# Designing a minibinder for endoribonuclease YbeY

The target, YbeY from Chromobacterium violaceum: MKKAKRNPLLARLAGRLELTLDVRSDAAALPPPALIRRACQAALRRDVKQAQISIVIVDAAEGRQLNNDYRGKDYATNVLSFALNEGEPVEGLPLFGDLVLCAPVVEQEAAEQNKALMAHYAHLLVHGMLHLQGFDHEEDAEAEAMEVLETVIVKQLGYPDPYHEEHI

The starting binder, 67 residues long: QRPEGIKAVLAAIYKRDGEEATRAYFEAYLEQMKGVYSEEGIERRRRQFEELMLLFRVAGPEVRVRV

Folding the sequences together gives this model.
């Protein structure tokens, strides 16, 4: 991709992805909107013609409530992916989804795993975007394939391999 | 708490109460956000909402949650 990717032509190509951002967290170190767009754009597969994705960043109380309401787990988790129509494409319509990131959980995980905070946000955005497009990790082979794809995308964004620490 | 940024909440309302109730909820939210969103932002969200309602009509309001 020529340097045109960061000019008006690239903005036109990015029109396949409509993002909304709702920040409901007091955390001081949040991913800038440009990082969010870059990560979500990079994770968007070529066969998806249009996507409408809501990005919501929450604190622990709201994160816990959402996880409990939708998964029956009474604790906050790092990212919740809500895929409309179970992530299955409908011809002629955008892919629809929500990504809800819990800032204090992301911060805690980055510190515990000795990762740069923005690298961890980028990885979780990619991870969530792949879930919205129907990728999953319920089986070992699926998990390995998804992790390989995540690693490729995250490295293309300029961040380290997100799974390297797990091999040590 | 206002769930504007979460389509899954609109899907839940649609599943429980149908499209008319979902539309009423969404319009009430947009009314509260006048002066916060630009006029263009309001119109963009109305367009997005209509596409979401079309999805719900043709495929249903099913949501798959993952972590």
């Amino acid at each position: 991709m020529k340097k045109a990717k960061r000019n008006p032509l690239l903005a036109r190509l990015a029109g396949r992805l409509e993002l909304t951002l709702d920040v409901r967290s007091d955390a001081a170190a949040l991913p800038p909107p440009a990082l969010i767009r870059r990560a979500c754009q990079a994770a968007l597969r070529r066969d998806v013609k249009q996507a409408q994705i809501s990005i919501v960043i929450v604190d622990a109380a709201e994160g816990r409530q959402l996880n409990n309401d939708y998964r029956g787990k009474d604790y906050a988790t790092n990212v919740l992916s809500f895929a409309l129509n179970e992530g299955e494409p409908v011809e002629g319509l955008p892919l629809f989804g929500d990504l809800v990131l819990c800032a204090p959980v992301v911060e805690q995980e980055a510190a515990e795993q000795n990762k740069a905070l923005m690298a961890h946000y980028a990885h979780l955005l990619v991870h969530g975007m792949l879930h919205l497009q129907g990728f999953d990790h319920e089986e070992d082979a699926e998990a390995e394939a998804m992790e390989v794809l995540e690693t490729v995308i995250v490295k293309q964004l300029g961040y380290p391999d997100p799974y390297h620490e797990e091999h040590i | 708490q206002r769930p504007e940024g979460i389509k899954a909440v609109l899907a839940a309302i649609y599943k429980r109460d149908g499209e008319e109730a979902t539309r009423a909820y969404f319009e009430a939210y947009l009314e509260q956000m006048k002066g916060v969103y630009s006029e263009e932002g309001i119109e963009r969200r109305r367009r997005q909402f209509e596409e979401l309602m079309l999805l719900f009509r043709v495929a249903g309001p099913e949501v798959r949650v993952r972590v």

The site follows the target's β-sheet. The binder's C-terminal strand pairs with target residues Ser81 and Ala83, its N-terminal loop and first helix lie near target Ser54 and Asp98, and its third helix runs from target Glu18 to a hydrophobic patch of Leu84, Val90, Leu93 and Phe96.

All structures and binding outcomes here are computational predictions, with no assay behind them. Each variant mutates the baseline, meaning the best binder so far, and is compared with it.

## The C-terminal strand and other parts of the rim

With R66K, the binder is predicted to bind about as tightly as the baseline. Like arginine, lysine pairs its backbone with target Ser81 and forms salt bridges to Asp136 and Glu138, so the two cations appear interchangeable.

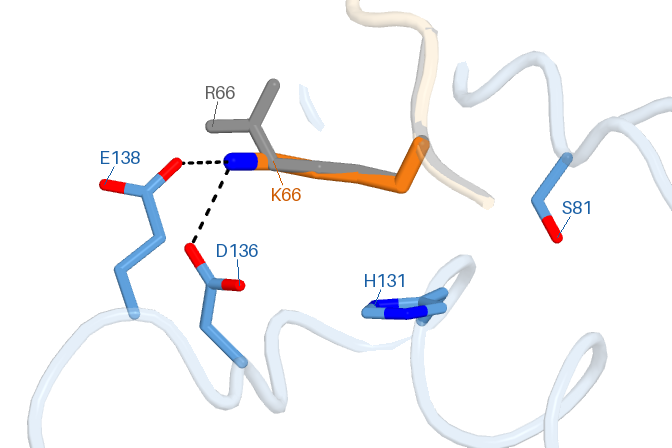
R66K beside target Ser81, His131, Asp136 and Glu138, with the old side chain gray, the new orange and target residues blue. Each close-up shows one of several predicted models, with close polar atoms joined by dashes; the description keeps to bonds found in a majority of the models.

Consider V67E, which is expected to leave binding alone. Valine rests against target Arg71, and glutamate adds a salt bridge to it and a hydrogen bond to Thr77. A backbone hydrogen bond to target His137 disappears, perhaps offsetting these gains.

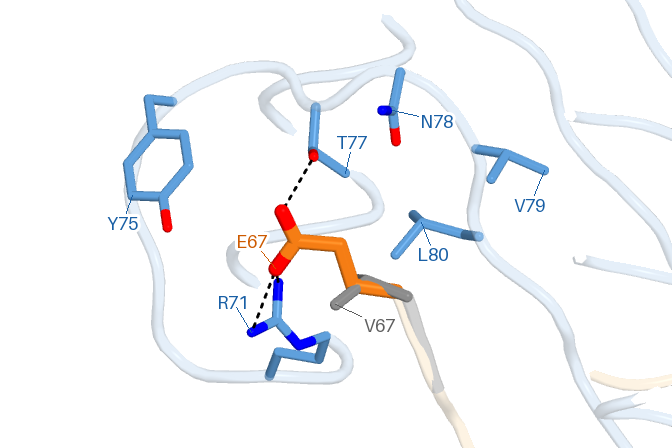
V67E near target Arg71 and Thr77.

Think of V63T/R64M as a large predicted downgrade, with no reliable placement on the target. Binder Val63 normally nestles against target Phe82 and Leu84, while Arg64 pairs with Ala83 and lies along Glu86. A hydroxyl on that greasy surface could be costly, as could the lost charge.

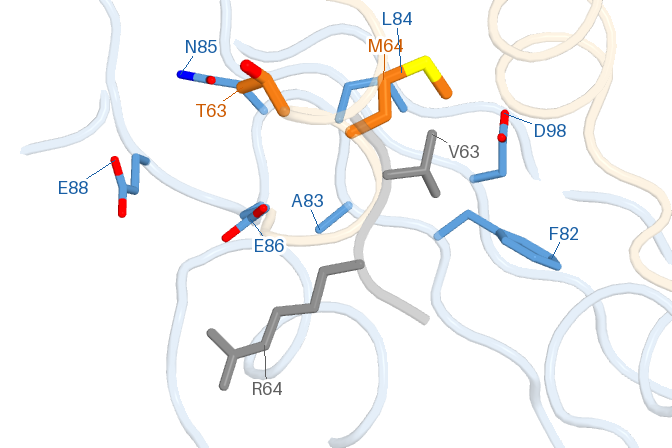
V63T/R64M laid onto the baseline pose, near target Phe82, Leu84 and Glu86.

At the other end of the chain, the Q1K variant is computed to bind about as strongly as the baseline. Glutamine only grazes target Arg24 and Glu62, and lysine finds no lasting partner, so little seems at stake.

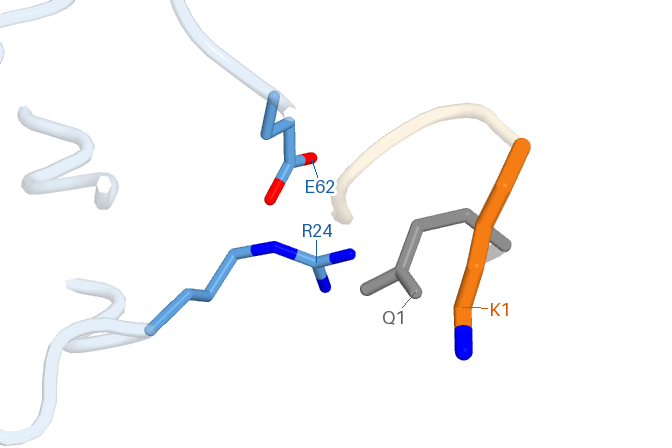
Q1K near target Arg24 and Glu62.

E4D/I6Q/R66K/V67F is expected to be highly detrimental, and the model cannot dock it convincingly. R66K is tolerated alone, so suspicion falls on the others or the combination. Binder Glu4 hardly reaches the target, but glutamine may disturb Ile6's fit against target Asp98, and phenylalanine may crowd the strand's end by target Arg71.

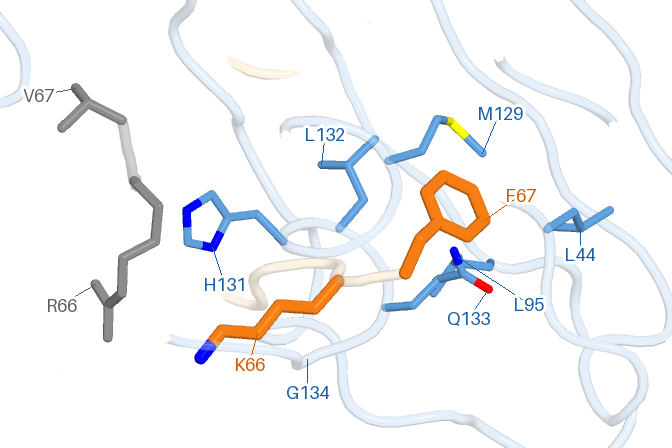
R66K and V67F laid onto the baseline pose, with target Met129, His131 and Leu132.

For L52Q/L54F, in the third helix, the forecast is no real change. Glutamine still touches target Phe96 and phenylalanine still touches Leu93, as the leucines do, suggesting some latitude at these positions.

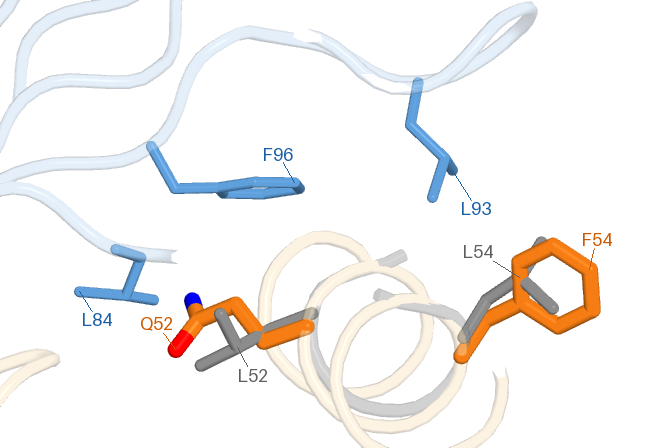
L52Q/L54F beside target Leu84, Leu93 and Phe96.

Following E62H, predicted binding stays level. Glutamate and histidine both hydrogen-bond to target Asn85 through the backbone, which plausibly makes the side chain unimportant.

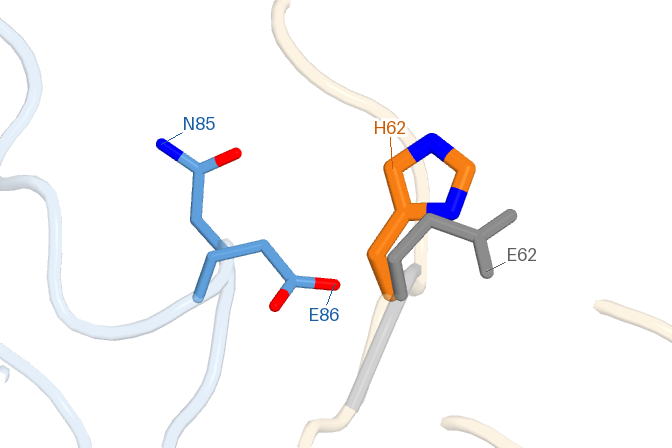
E62H beside target Asn85 and Glu86.

Consider V65Y/V67E, which is predicted to weaken binding sharply and leaves the binder's position uncertain. Since V67E alone is neutral, tyrosine is the likelier cause. Binder Val65 fits among target Tyr70, Arg71 and Phe82, where a large ring may lack room.

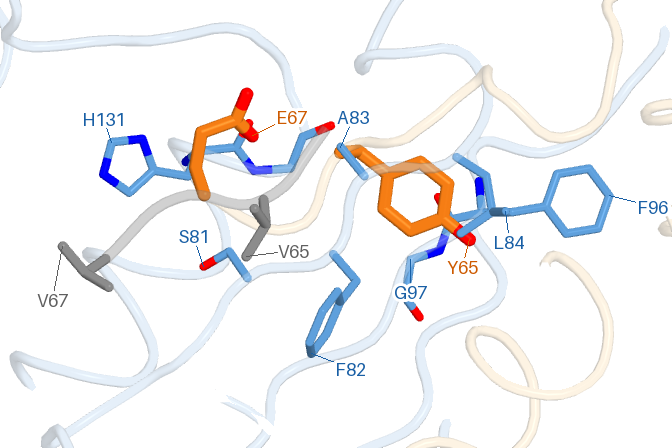
V65Y/V67E laid onto the baseline pose, with target Ser81, Phe82 and His131.

## The helices against the sheet

Think of Q48M/E51D as a predicted upgrade. Methionine gives up glutamine's hydrogen bond to target Glu18 but stays against Gln52. Aspartate keeps glutamate's contacts with target Gln52 and Phe96, while the shorter side chain no longer sits close to the like-charged Glu18. Reduced repulsion may help, though neither mutation is tested alone. Both enter the baseline.

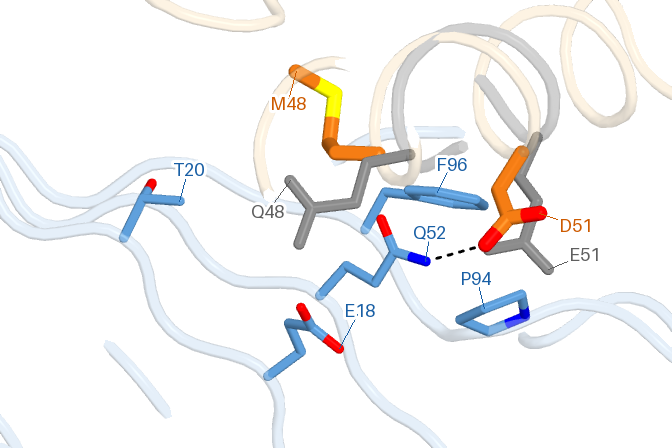
Q48M/E51D near target Glu18, Gln52 and Phe96.

The R2M/R47K/L52Y/R64F variant is predicted to bind much more weakly. Lysine loses binder Arg47's salt bridge to target Glu18. Phenylalanine keeps the strand pairing but forfeits the bridges Arg64 now makes to target Glu86, Asp136 and Glu138. Position 2 remains peripheral and position 52 still meets target Phe96, so lost charge pairing is the most plausible explanation.

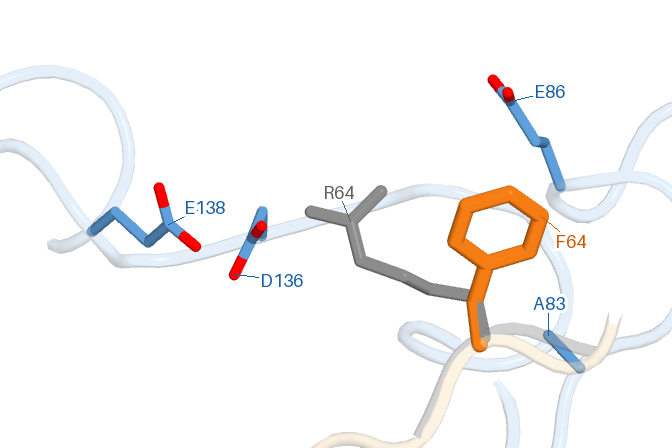
R64F near target Ala83, Glu86, Asp136 and Glu138.

R45M/A59N is expected to be detrimental. Methionine stays against target Thr20 but lacks arginine's salt bridge to Asp22, and binder Arg47 also lets go of target Glu18. Asparagine, replacing an alanine that scarcely makes contact, reaches target Gly87 and the Glu88 backbone, apparently without compensating.

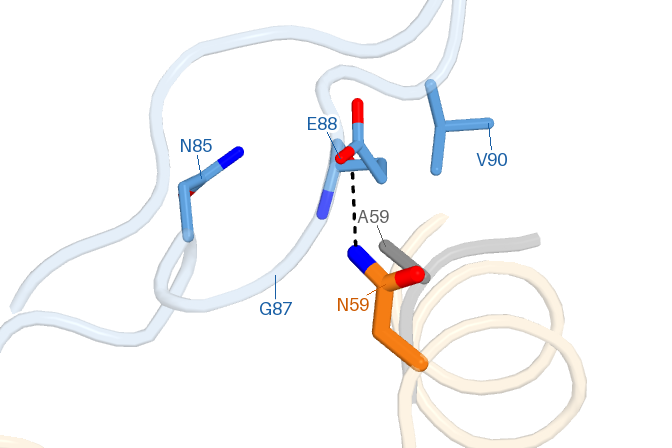
A59N beside target Asn85, Gly87 and Glu88.

For K7F, in the first helix, predicted binding goes up. Lysine lies across target Leu84, Phe96 and Gly97, with polar bonds to Ser54 and Asp98. Phenylalanine sacrifices those side-chain bonds, keeps the backbone bond to Asp98, and extends its packing to target Gln52, Ile53 and Ser54. A flat, nonpolar ring seems to cover this face of the sheet better than a buried charge does. K7F joins the baseline.

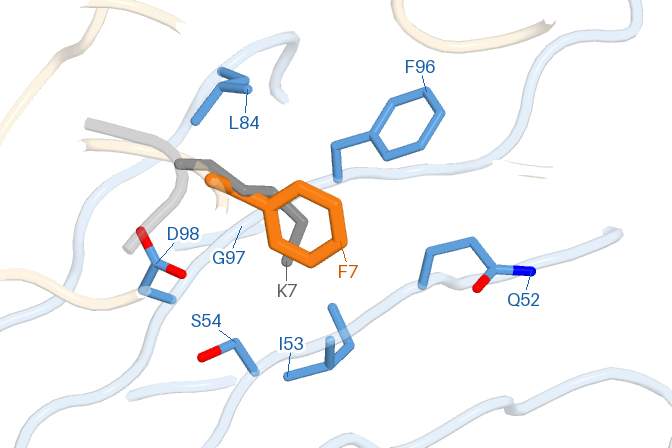
K7F over target Gln52, Ser54, Leu84, Phe96 and Asp98.

Following R44L, the binder is expected to bind about as tightly as before. Arginine's salt bridge to target Glu18 gives way to leucine's packing against Ala14 and Glu18, apparently an even trade.

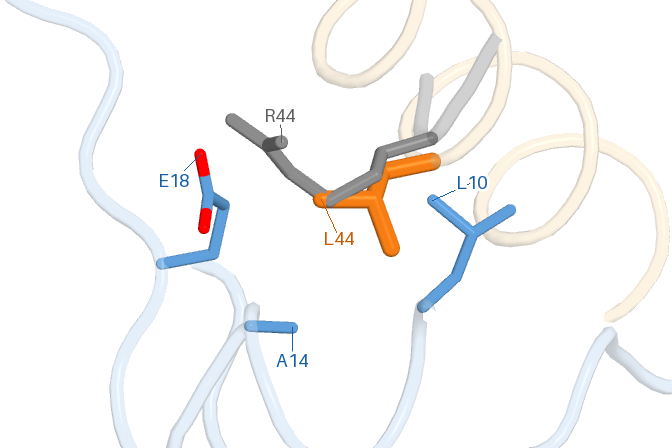
R44L near target Leu10, Ala14 and Glu18.

## The termini and the third helix

Consider E4R/I6T/R44L/R66Y, which is predicted to improve binding. Binder Arg4 trades glutamate's contacts with target Tyr70 for a salt bridge to Glu62, despite lying near the positive Arg24. Neighboring binder Arg2 now engages target Asp22 and the Val23 backbone. Thr6 rests on target Asp98, replacing isoleucine's backbone bond there, and Leu44 meets target Glu18 and Thr20.

Binder Tyr66 loses arginine's salt bridges but preserves the strand pairing, spreads over target Ala83, Glu86, His131 and Asp136, and hydrogen-bonds to Glu86. R44L is neutral alone, and credit cannot be divided among the rest. All four are carried forward.

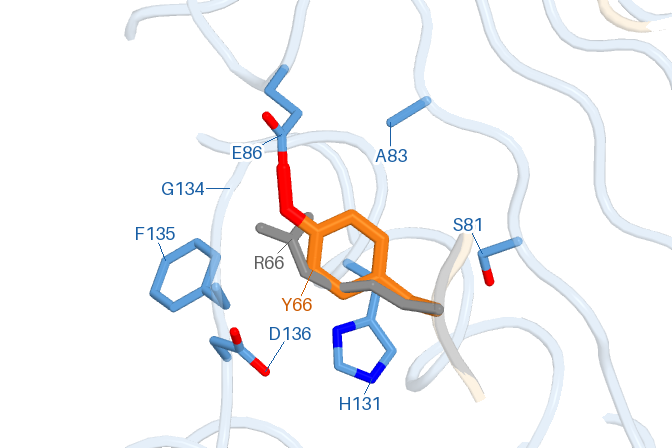
R66Y among target Ala83, Glu86, His131 and Asp136.

Think of R47H/D51Y as a predicted downgrade. The shorter, mostly uncharged histidine loses the salt bridge to target Glu18. Tyrosine adds packing against target Leu93 and Pro94 but drops aspartate's hydrogen bond to Gln52. The extra nonpolar contact seemingly fails to repay these polar losses.

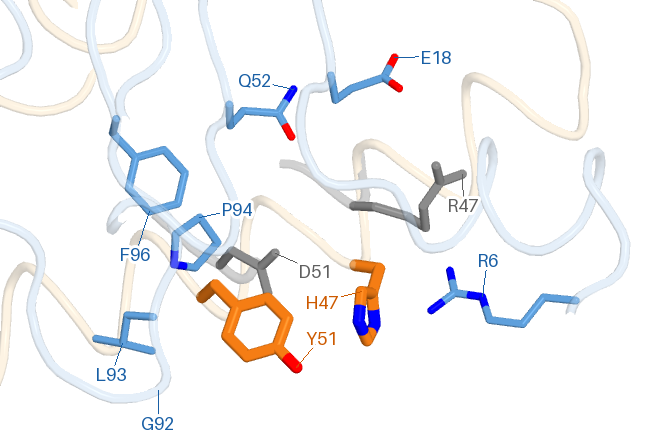
R47H/D51Y near target Glu18, Gln52, Leu93 and Phe96.

The Q1K/R2P/D51K/L52Y variant is predicted to bind less strongly. Proline abandons binder Arg2's hold on target Asp22, Val23 and Arg24, and binder Arg4 loses its bridge to target Glu62. Lysine at 51 forfeits the hydrogen bond to target Gln52, although tyrosine at 52 widens its contact to Gln52 and Leu84. Lys1 again finds no partner. The loosened N-terminus may account for much of the decline.

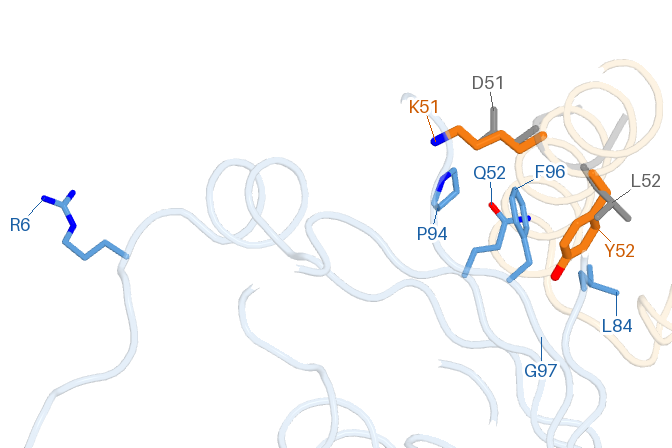
D51K and L52Y near target Gln52, Leu84 and Phe96.

R2Q/F7Y is expected to hurt binding. Tyrosine reproduces phenylalanine's contacts, whereas glutamine loses the salt bridge to target Asp22, and binder Arg4 again separates from target Glu62. This points toward position 2, though burying tyrosine's hydroxyl could also carry a cost.

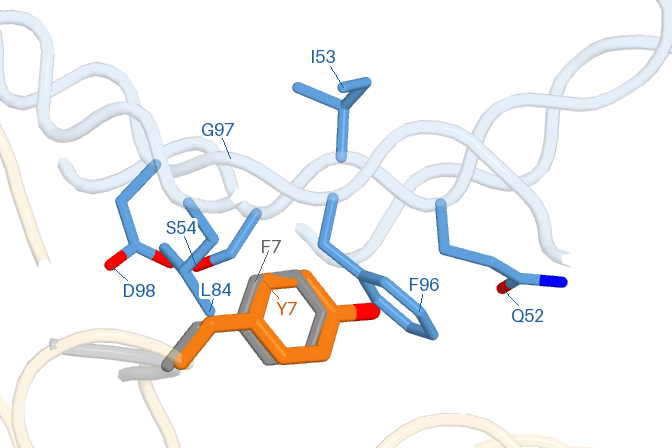
F7Y over target Gln52, Ser54, Phe96 and Asp98.

For R45F, predicted binding goes down. Phenylalanine still touches target Thr20 but cannot make arginine's hydrogen bond to the Leu21 backbone, and binder Leu44 slips off target Thr20. Together with the earlier methionine variant, this suggests that the sheet's edge prefers a polar donor here.

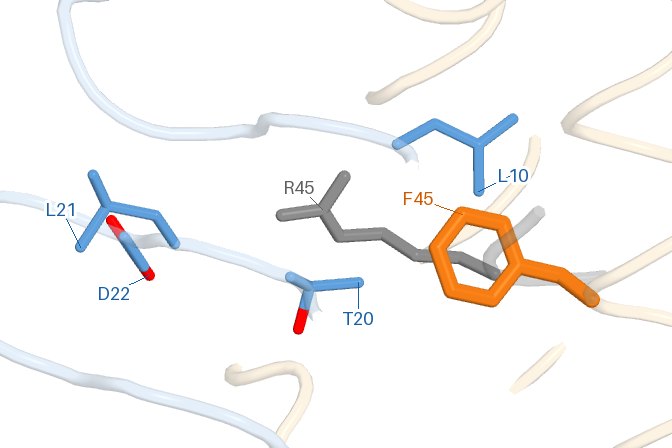
R45F beside target Thr20, Leu21 and Asp22.

## The interface as a whole

The best design carries E4R/I6T/K7F/R44L/Q48M/E51D/R66Y. Its interface is modelled with confidence, and it is predicted to bind far better than the starting binder.

Its sequence: QRPRGTFAVLAAIYKRDGEEATRAYFEAYLEQMKGVYSEEGIELRRRMFEDLMLLFRVAGPEVRVYV

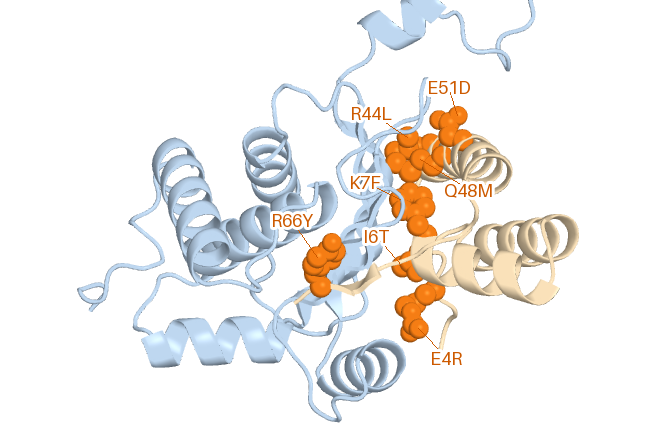
The final complex, with the target pale blue, the binder pale orange and side chains changed from the start as orange spheres.

The predictions favor a nonpolar center. Phenylalanine at binder position 7 covers the sheet around target Ser54 and Phe96, the only gain traced to a single mutation. Binder Leu55 and Phe56, never varied, sit beside it against target Leu84. The C-terminal strand appears to need its backbone pairing and compact hydrophobic residues at 63 and 65, flanking target Phe82.

Around that center, the predictions favor arginines facing acidic or backbone partners: binder position 2 toward target Asp22, 45 toward the Leu21 backbone, 47 toward Glu18, and 64 toward Glu86 and Asp136. Much of this evidence comes from combined mutations, as does the support for Arg4, Thr6, Met48, Asp51 and Tyr66 in the binder. Positions 1, 44, 54, 62 and 67 accept at least some substitution.

The changes to avoid, on these predictions, are a bulky ring at 65, a polar residue at 63, and replacing the anchoring arginines with side chains that cannot reach or bond to the same partners.